User: The target is a DUF4351 domain-containing protein from a Chloroflexota bacterium, possibly just one domain of it.

Target sequence: MMRGVSFIEEWIEEGIRKGREEGRREGLQQGLQQGLQQGLQQGLQQGLLQARREDIIDLLMTRFDPTYRYLKALEARLKRIEDPEMLRELVSLAAQVESLEAFQEHLDALSDQVG

The starting design, a 94-residue minibinder: DERLTPEEKILIYQTAAKVIEAAKEGPRSVNPDFKDFLISVADKFEEKLKDNPEVQSLIQQLREAAEDPRLAFRFLVTAVKLISALLQVIAEQQ

Predicted complex (target, then binder):
């Protein structure tokens, strides 16, 4: 074994190993940062949808005093709507319609579209 | 400005996880205990990050939203923005 060449090869191999280990640690740290930032944004997006669903329910309750059965069915249906634009339109509709029946008619038209 | 200690970074990460869960639940998640916790976190970083105008503005907004129960969703939005800014401070100090 040549002492001078072997020493240089060992130094190079150590540098590669340390660089690989540091890169893995940095990747995990960056992944945590990105995951938390994405989680914050996605959590707020989900919360906005939930706030709109609650606004729809509150508006209809205040304006039309619907039956408990109607409210439970509506709540379940709204929970399945994940389109933010559709929920925004439904909030506006809940504020503007002349009757609960009119609201239901529009809701059925919007959510029964197949494309 | 001063570098964040490991303990401060851990607090920010733990707070981020709690804010993510609260945000997913929506405005009803904003109870007095959650408000007190977030304000205590904000207070802890106010002096250390006094030269960071974004963080200072968000702390003030958080306090204002905490005072009115009708501002529960705004409190969540501000909390998300504050924790996101604190995470960015961690990233910039690497």
């Amino acid at each position: 074994m040549m002492r001078g060449v072997s020493f240089i090869e060992e130094w190079i191999e150590e540098g590669i190993r340390k660089g690989r280990e540091e890169g893995r640690r940095e990747g995990l740290q960056q992944g945590l940062q990105q995951g938390l930032q994405q989680g914050l944004q996605q959590g707020l997006q989900q919360g906005l949808l939930q706030a709109r669903r609650e606004d729809i329910i509150d508006l209809l309750m205040t304006r039309f005093d619907p039956t408990y059965r109607y409210l439970k069915a509506l709540e379940a249906r709204l929970k399945r709507i994940e389109d933010p634009e559709m929920l925004r339109e439904l909030v506006s509709l809940a504020a503007q319609v002349e009757s609960l029946e009119a609201f239901q008619e529009h809701l059925d038209a919007l959510s029964d579209q197949v494309g | 400005d001063e570098r964040l200690t490991p303990e401060e970074k851990i607090l920010i990460y733990q707070t981020a996880a709690k804010v993510i869960e609260a945000a997913k639940e929506g405005p009803r998640s904003v109870n007095p205990d959650f408000k007190d916790f977030l304000i205590s976190v904000a207070d802890k970083f106010e002096e250390k990050l006094k030269d960071n105008p974004e963080v200072q503005s968000l702390i003030q907004q958080l306090r204002e939203a905490a005072e009115d129960p009708r501002l529960a969703f705004r409190f969540l939005v501000t909390a998300v923005k504050l924790i996101s800014a604190l995470l960015q401070v961690i990233a910039e100090q690497q």

Where do they meet?

Expert: On a helical stretch of the target from Q29 to D58, rich in leucine, glycine and glutamine. The binder faces it with helices 1 and 4 and a loop. All structures and outcomes here are computed predictions, not measurements. Each mutant is built on the current lead, initially the starting design, and compared with it.

User: What does A23L do? The binder's A23, in helix 1, rests against target G43 and forms a backbone hydrogen bond with G47.

Expert: It is predicted to weaken binding sharply, and no reliable complex emerges. Glycines have no side chain and let helices approach closely, so leucine probably lacks room here.

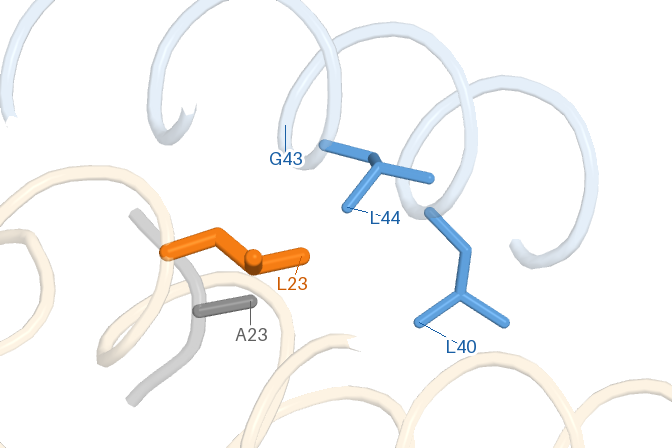
A23L beside target L40, G43 and L44, with the old side chain gray, the new one orange and target residues blue. Throughout, dashed lines are the polar contacts of just the one model drawn; the text goes by what most predictions agree on, which may be fewer bonds.

User: And I90N? I90, in helix 4, has no consistent contact with the target.

Expert: The calculation strongly disfavors it, and the binder's placement becomes uncertain. Contacts don't explain this, though asparagine is a poor helix former and might unsettle helix 4.

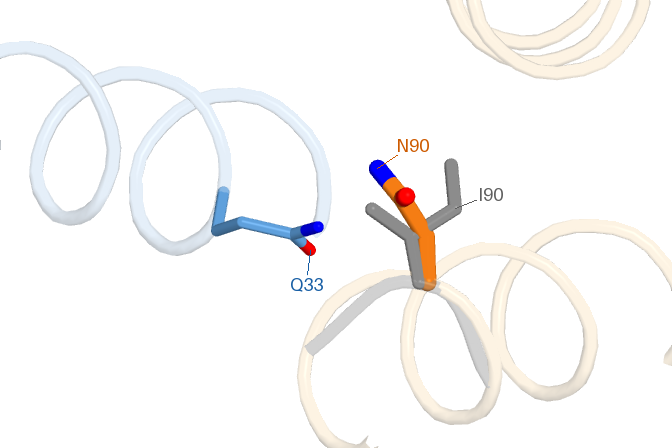
I90N overlaid on the earlier design's pose, near target Q33.

User: A16 in helix 1 lies against target L36. How does A16D fare?

Expert: The mutant is far less likely to bind, by the model, and has no dependable binding mode. Burying a charged carboxylate against leucine is probably costly.

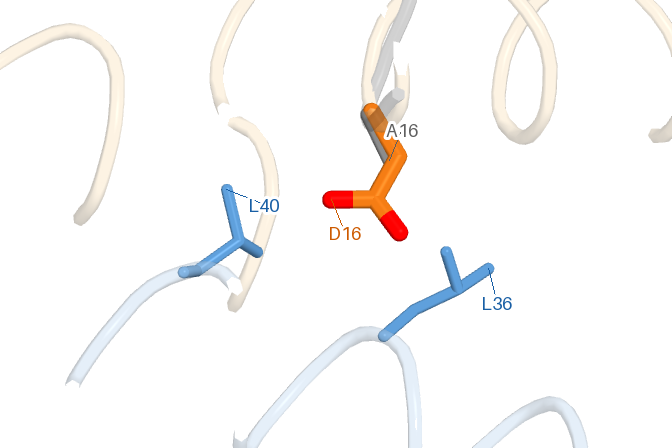
A16D overlaid on the earlier design's pose, with target L36 and L40.

User: What about P6E? P6, early in helix 1, makes no lasting target contact.

Expert: It is computed to be favorable, and this mutant becomes the current lead. E6 makes no lasting contact either, so the interface offers no explanation. Glutamate often suits the start of a helix, which may help.

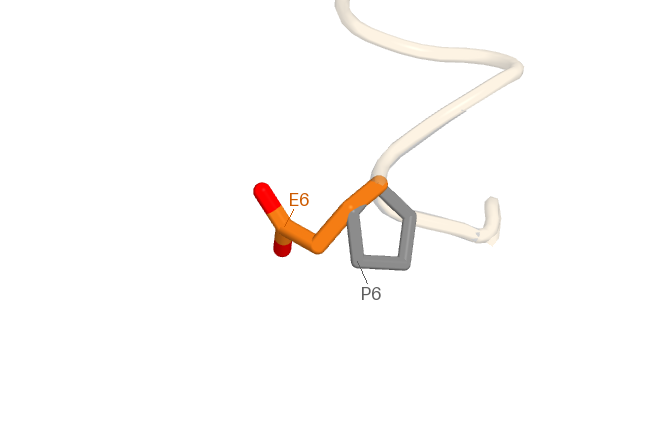
P6E, with the old binder overlaid on the new pose.

User: Y13 in helix 1 covers target L32 and L36. What happens with Y13L?

Expert: The modelled interaction gets weaker, so Y13 stays. Leucine reaches the same target residues, but the broader aromatic ring may cover them better.

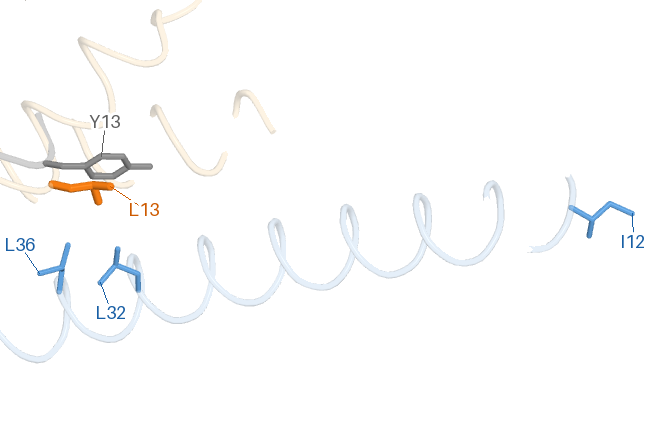
Y13L with target L32, L36 and I12.

User: Suppose I10Y, V80A and Q94E come together. I10 in helix 1 has no regular target contact, V80 in helix 4 meets target L40 and L44, and the terminal Q94 grazes target Q29.

Expert: That set is computed to be highly unfavorable. Y10 gains no steady contact, while E94 rests on Q29 and hydrogen bonds to it. A80 keeps L44 but loses L40, and the binder's F73 loses L44. Thinner hydrophobic packing is a plausible cause, but no single change can be blamed.

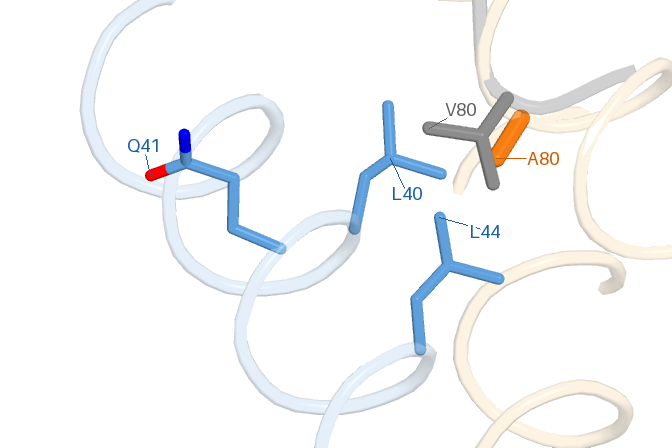
V80A with target L40, Q41 and L44.

User: How about A23T, K24L and L87T? A23 sits at target G43 and G47, and neighboring K24 has a backbone hydrogen bond to G43. L87, in helix 4, touches target L36 and Q37 and bonds to Q33 through its backbone.

Expert: Predicted binding weakens greatly, with no trustworthy arrangement of the chains. Threonine may crowd position 23, as leucine seems to, and may cover less at 87, but the effects can't be separated.

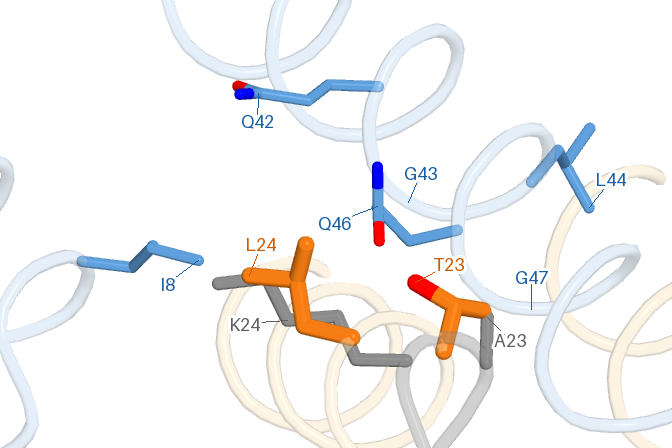
A23T and K24L with target residues including G43, L44, Q46 and G47.

User: I83 in helix 4 leans on target L40. What does I83Y do?

Expert: The modelled interaction is essentially unchanged, and the current lead keeps I83. Tyrosine also leans on L40, suggesting that this position has room for a larger side chain but gains nothing from it.

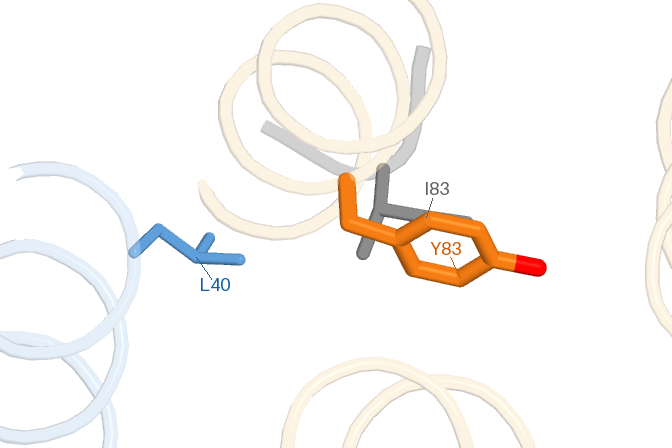
I83Y next to target L40.

User: And L76N? L76, in helix 4, only brushes target L44.

Expert: It is heavily disfavored by the calculation, which finds no convincing complex. So light a contact hardly explains that. Leucine may support the binder's own hydrophobic packing, which a polar amide would disturb.

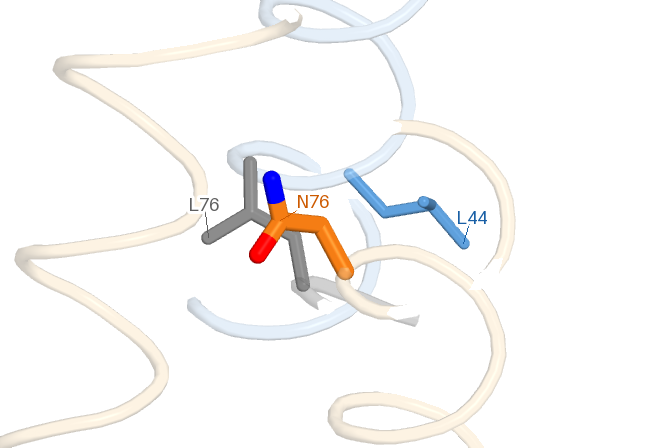
L76N near target L44.

User: What if A23, against target G43 and G47, gets the change A23V?

Expert: This mutant is much less likely to bind, by the model, and its position on the target is unresolved. Even valine appears too bulky for the approach to the glycines.

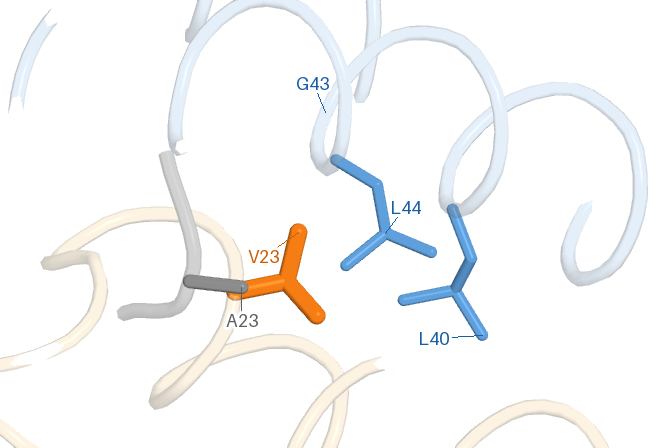
A23V with target L40, G43 and L44.

User: E25, at the end of helix 1, just skims target Q50. What about E25K?

Expert: The change is predicted to strengthen binding and joins P6E in the current lead. K25 only skims target Q50 and E54. Replacing a negative charge with a positive one near the target's acidic E54 and D58 may help, although no salt bridge from K25 appears.

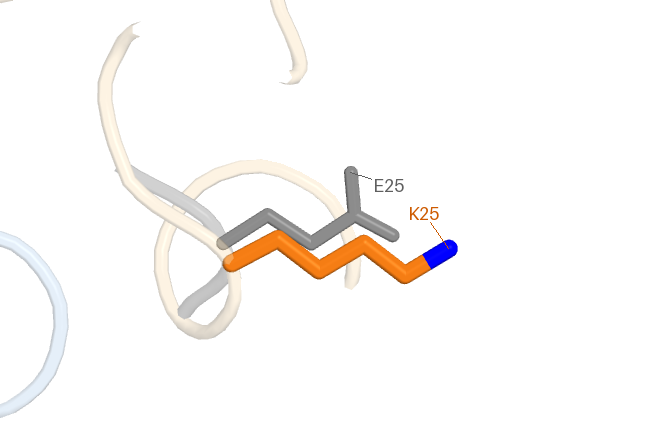
Close-up of E25K on the binder.

User: How does V80I fare, given that V80 nestles against target L40 and L44?

Expert: The modelled interaction gets much weaker. Isoleucine touches the same leucines, so contacts alone don't explain it. Since the mutant containing V80A also fares badly, this spot may need a precise size, though that mutant carries other changes.

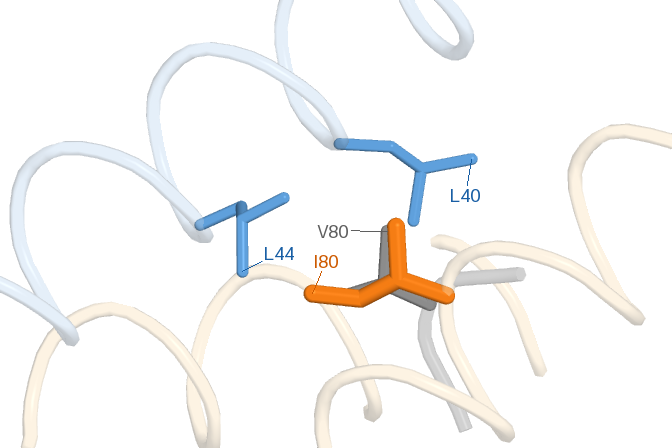
V80I against target L40 and L44.

User: Consider I20S, F73L and L87Y together. I20 in helix 1 touches target L36, G39 and L40. F73 in helix 4 covers target L44, G47 and L48, and L87 meets Q33, L36 and Q37.

Expert: The calculation disfavors the combination by a wide margin and gives no reliable placement. Serine removes hydrophobic surface, leucine replaces a ring and tyrosine adds bulk. Any of these could contribute.

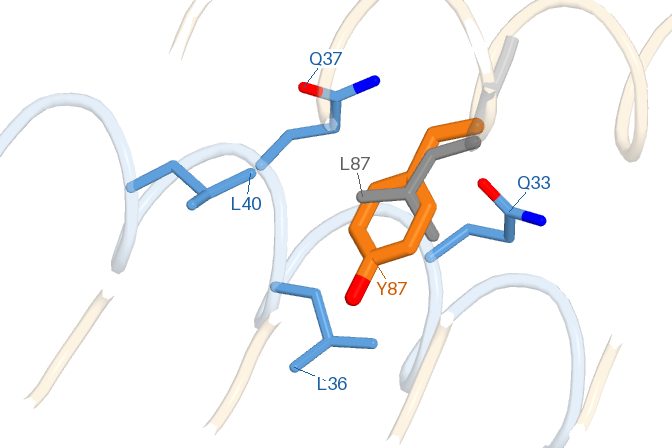
L87Y overlaid on the earlier design's pose, with target Q33, L36, Q37 and L40.

User: What does Y13K do where tyrosine spans target L32 and L36?

Expert: It is computed to be very unfavorable. K13 keeps L36 but loses L32. Taken with Y13L, this suggests the patch prefers a broad, largely nonpolar surface, which a thin, charged side chain supplies poorly.

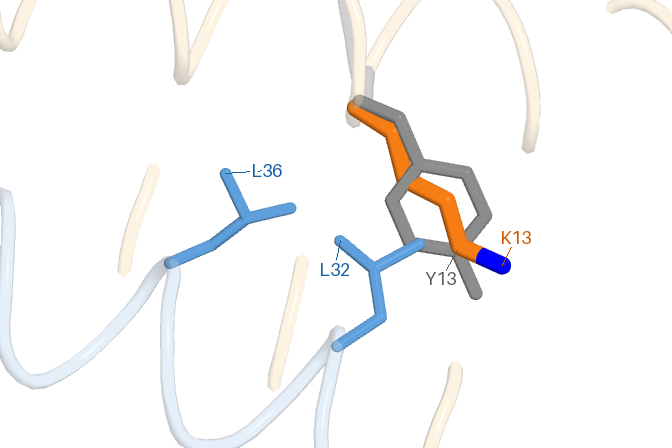
Y13K with target L32 and L36, the old binder overlaid on the new pose.

User: And A23R, at the alanine facing target G43 and G47?

Expert: A large weakening of binding is predicted, with no well-defined complex. Leucine, valine and arginine differ in chemistry but all exceed alanine in size, which points to space as the constraint.

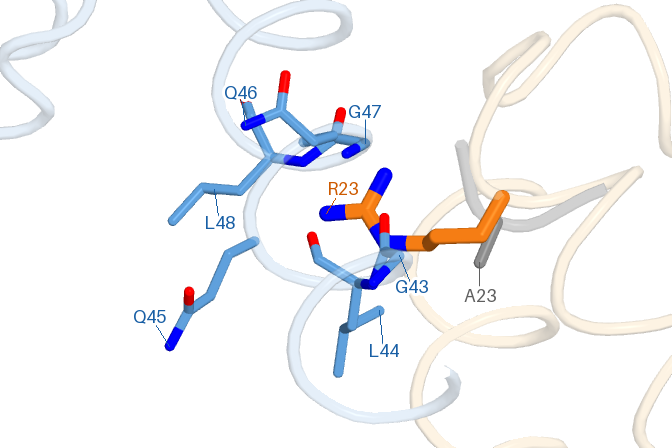
A23R overlaid on the earlier design's pose, with target G43 through L48.

User: What about F73M, V77I and Q88N, all in helix 4? F73 lies over target L44, G47 and L48, V77 touches L44, and Q88 barely reaches target Q37.

Expert: The calculation favors this set, and all three changes enter the current lead. M73 keeps only L48, I77 stays on L44, and N88 hydrogen bonds to Q37. The new bond or a better fit around L44 could be responsible, but none of the changes is examined alone.

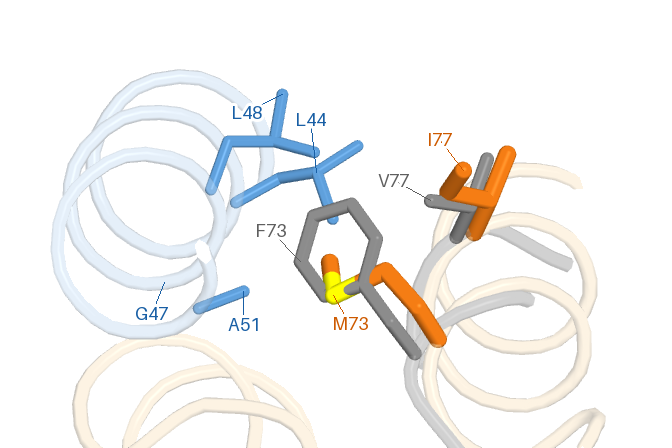
F73M and V77I with target L44, G47, L48 and A51.

User: L76 makes that faint contact with target L44. How does L76Q do?

Expert: The mutant is less likely to bind, by the model. Q76 brushes L44 much as leucine does, so the cause may lie within the binder. Both amides tried here are disfavored, glutamine less severely, perhaps because it suits a helix better than asparagine.

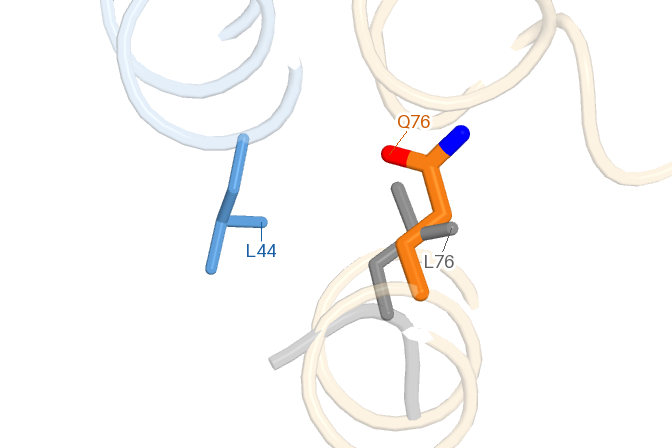
L76Q near target L44.

User: What happens with I20R, where isoleucine fits against target L36, G39 and L40?

Expert: The modelled interaction gets weaker, so I20 stays. R20 keeps G39 but loses both leucines. The binder's A23 gains contact with target L44, and its K24 with target Q46, but these apparently don't make up for the lost hydrophobic packing.

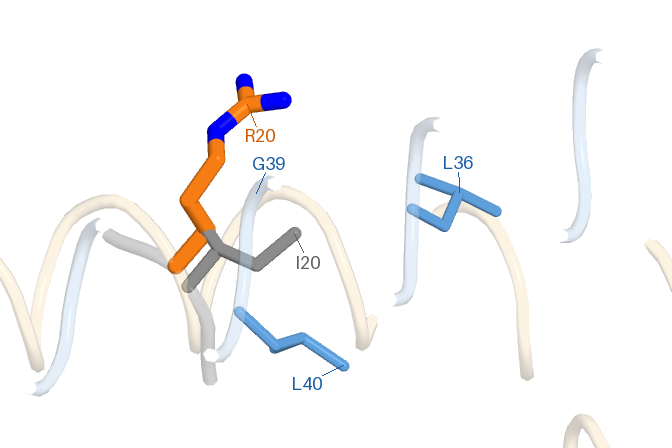
I20R with target L36, G39 and L40.

User: Which design comes out best overall?

Expert: The one carrying P6E, E25K, F73M, V77I and Q88N. It is far more likely to bind than the starting design, by the model, and its interface is predicted with confidence.

Final sequence: DERLTEEEKILIYQTAAKVIEAAKKGPRSVNPDFKDFLISVADKFEEKLKDNPEVQSLIQQLREAAEDPRLAMRFLITAVKLISALLNVIAEQQ

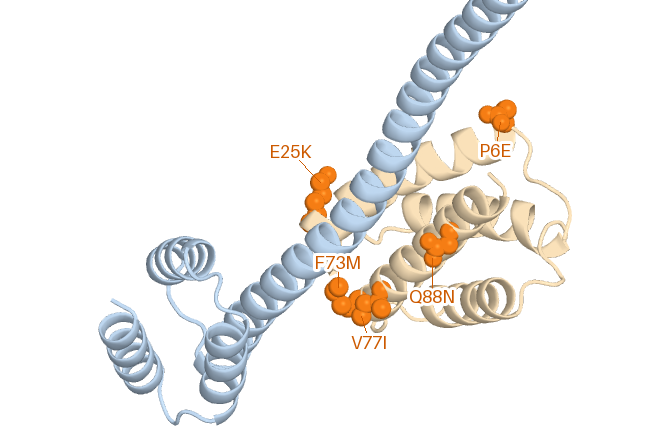
The final complex, with the target pale blue, the binder pale orange and side chains that differ from the start as orange spheres.

User: So what does this target want from a binder?

Expert: The predictions favor closely fitted, mostly nonpolar side chains along the target's leucines, from L32 to L48. On binder helix 1, that means aromatic Y13, small A16, hydrophobic V19 and I20, and especially alanine at 23, opposite the target's glycines. On helix 4, M73, I77, V80, I83 and L87 complete the surface. Position 80 prefers valine to isoleucine, while 83 also accepts tyrosine.

Polar contacts flank this surface in the final model. The binder's S84 and N88 hydrogen bond to target Q37, and its R28 forms salt bridges with target E54 and D58, though their individual value is untested. Lysine at 25 and glutamate at 6 are favored despite little or no target contact.

The predictions argue against extra bulk at binder positions 23 and 80, against charged residues at 13, 16 and 20, and against polar amides in place of L76 or I90, which seem to matter even though they hardly meet the target.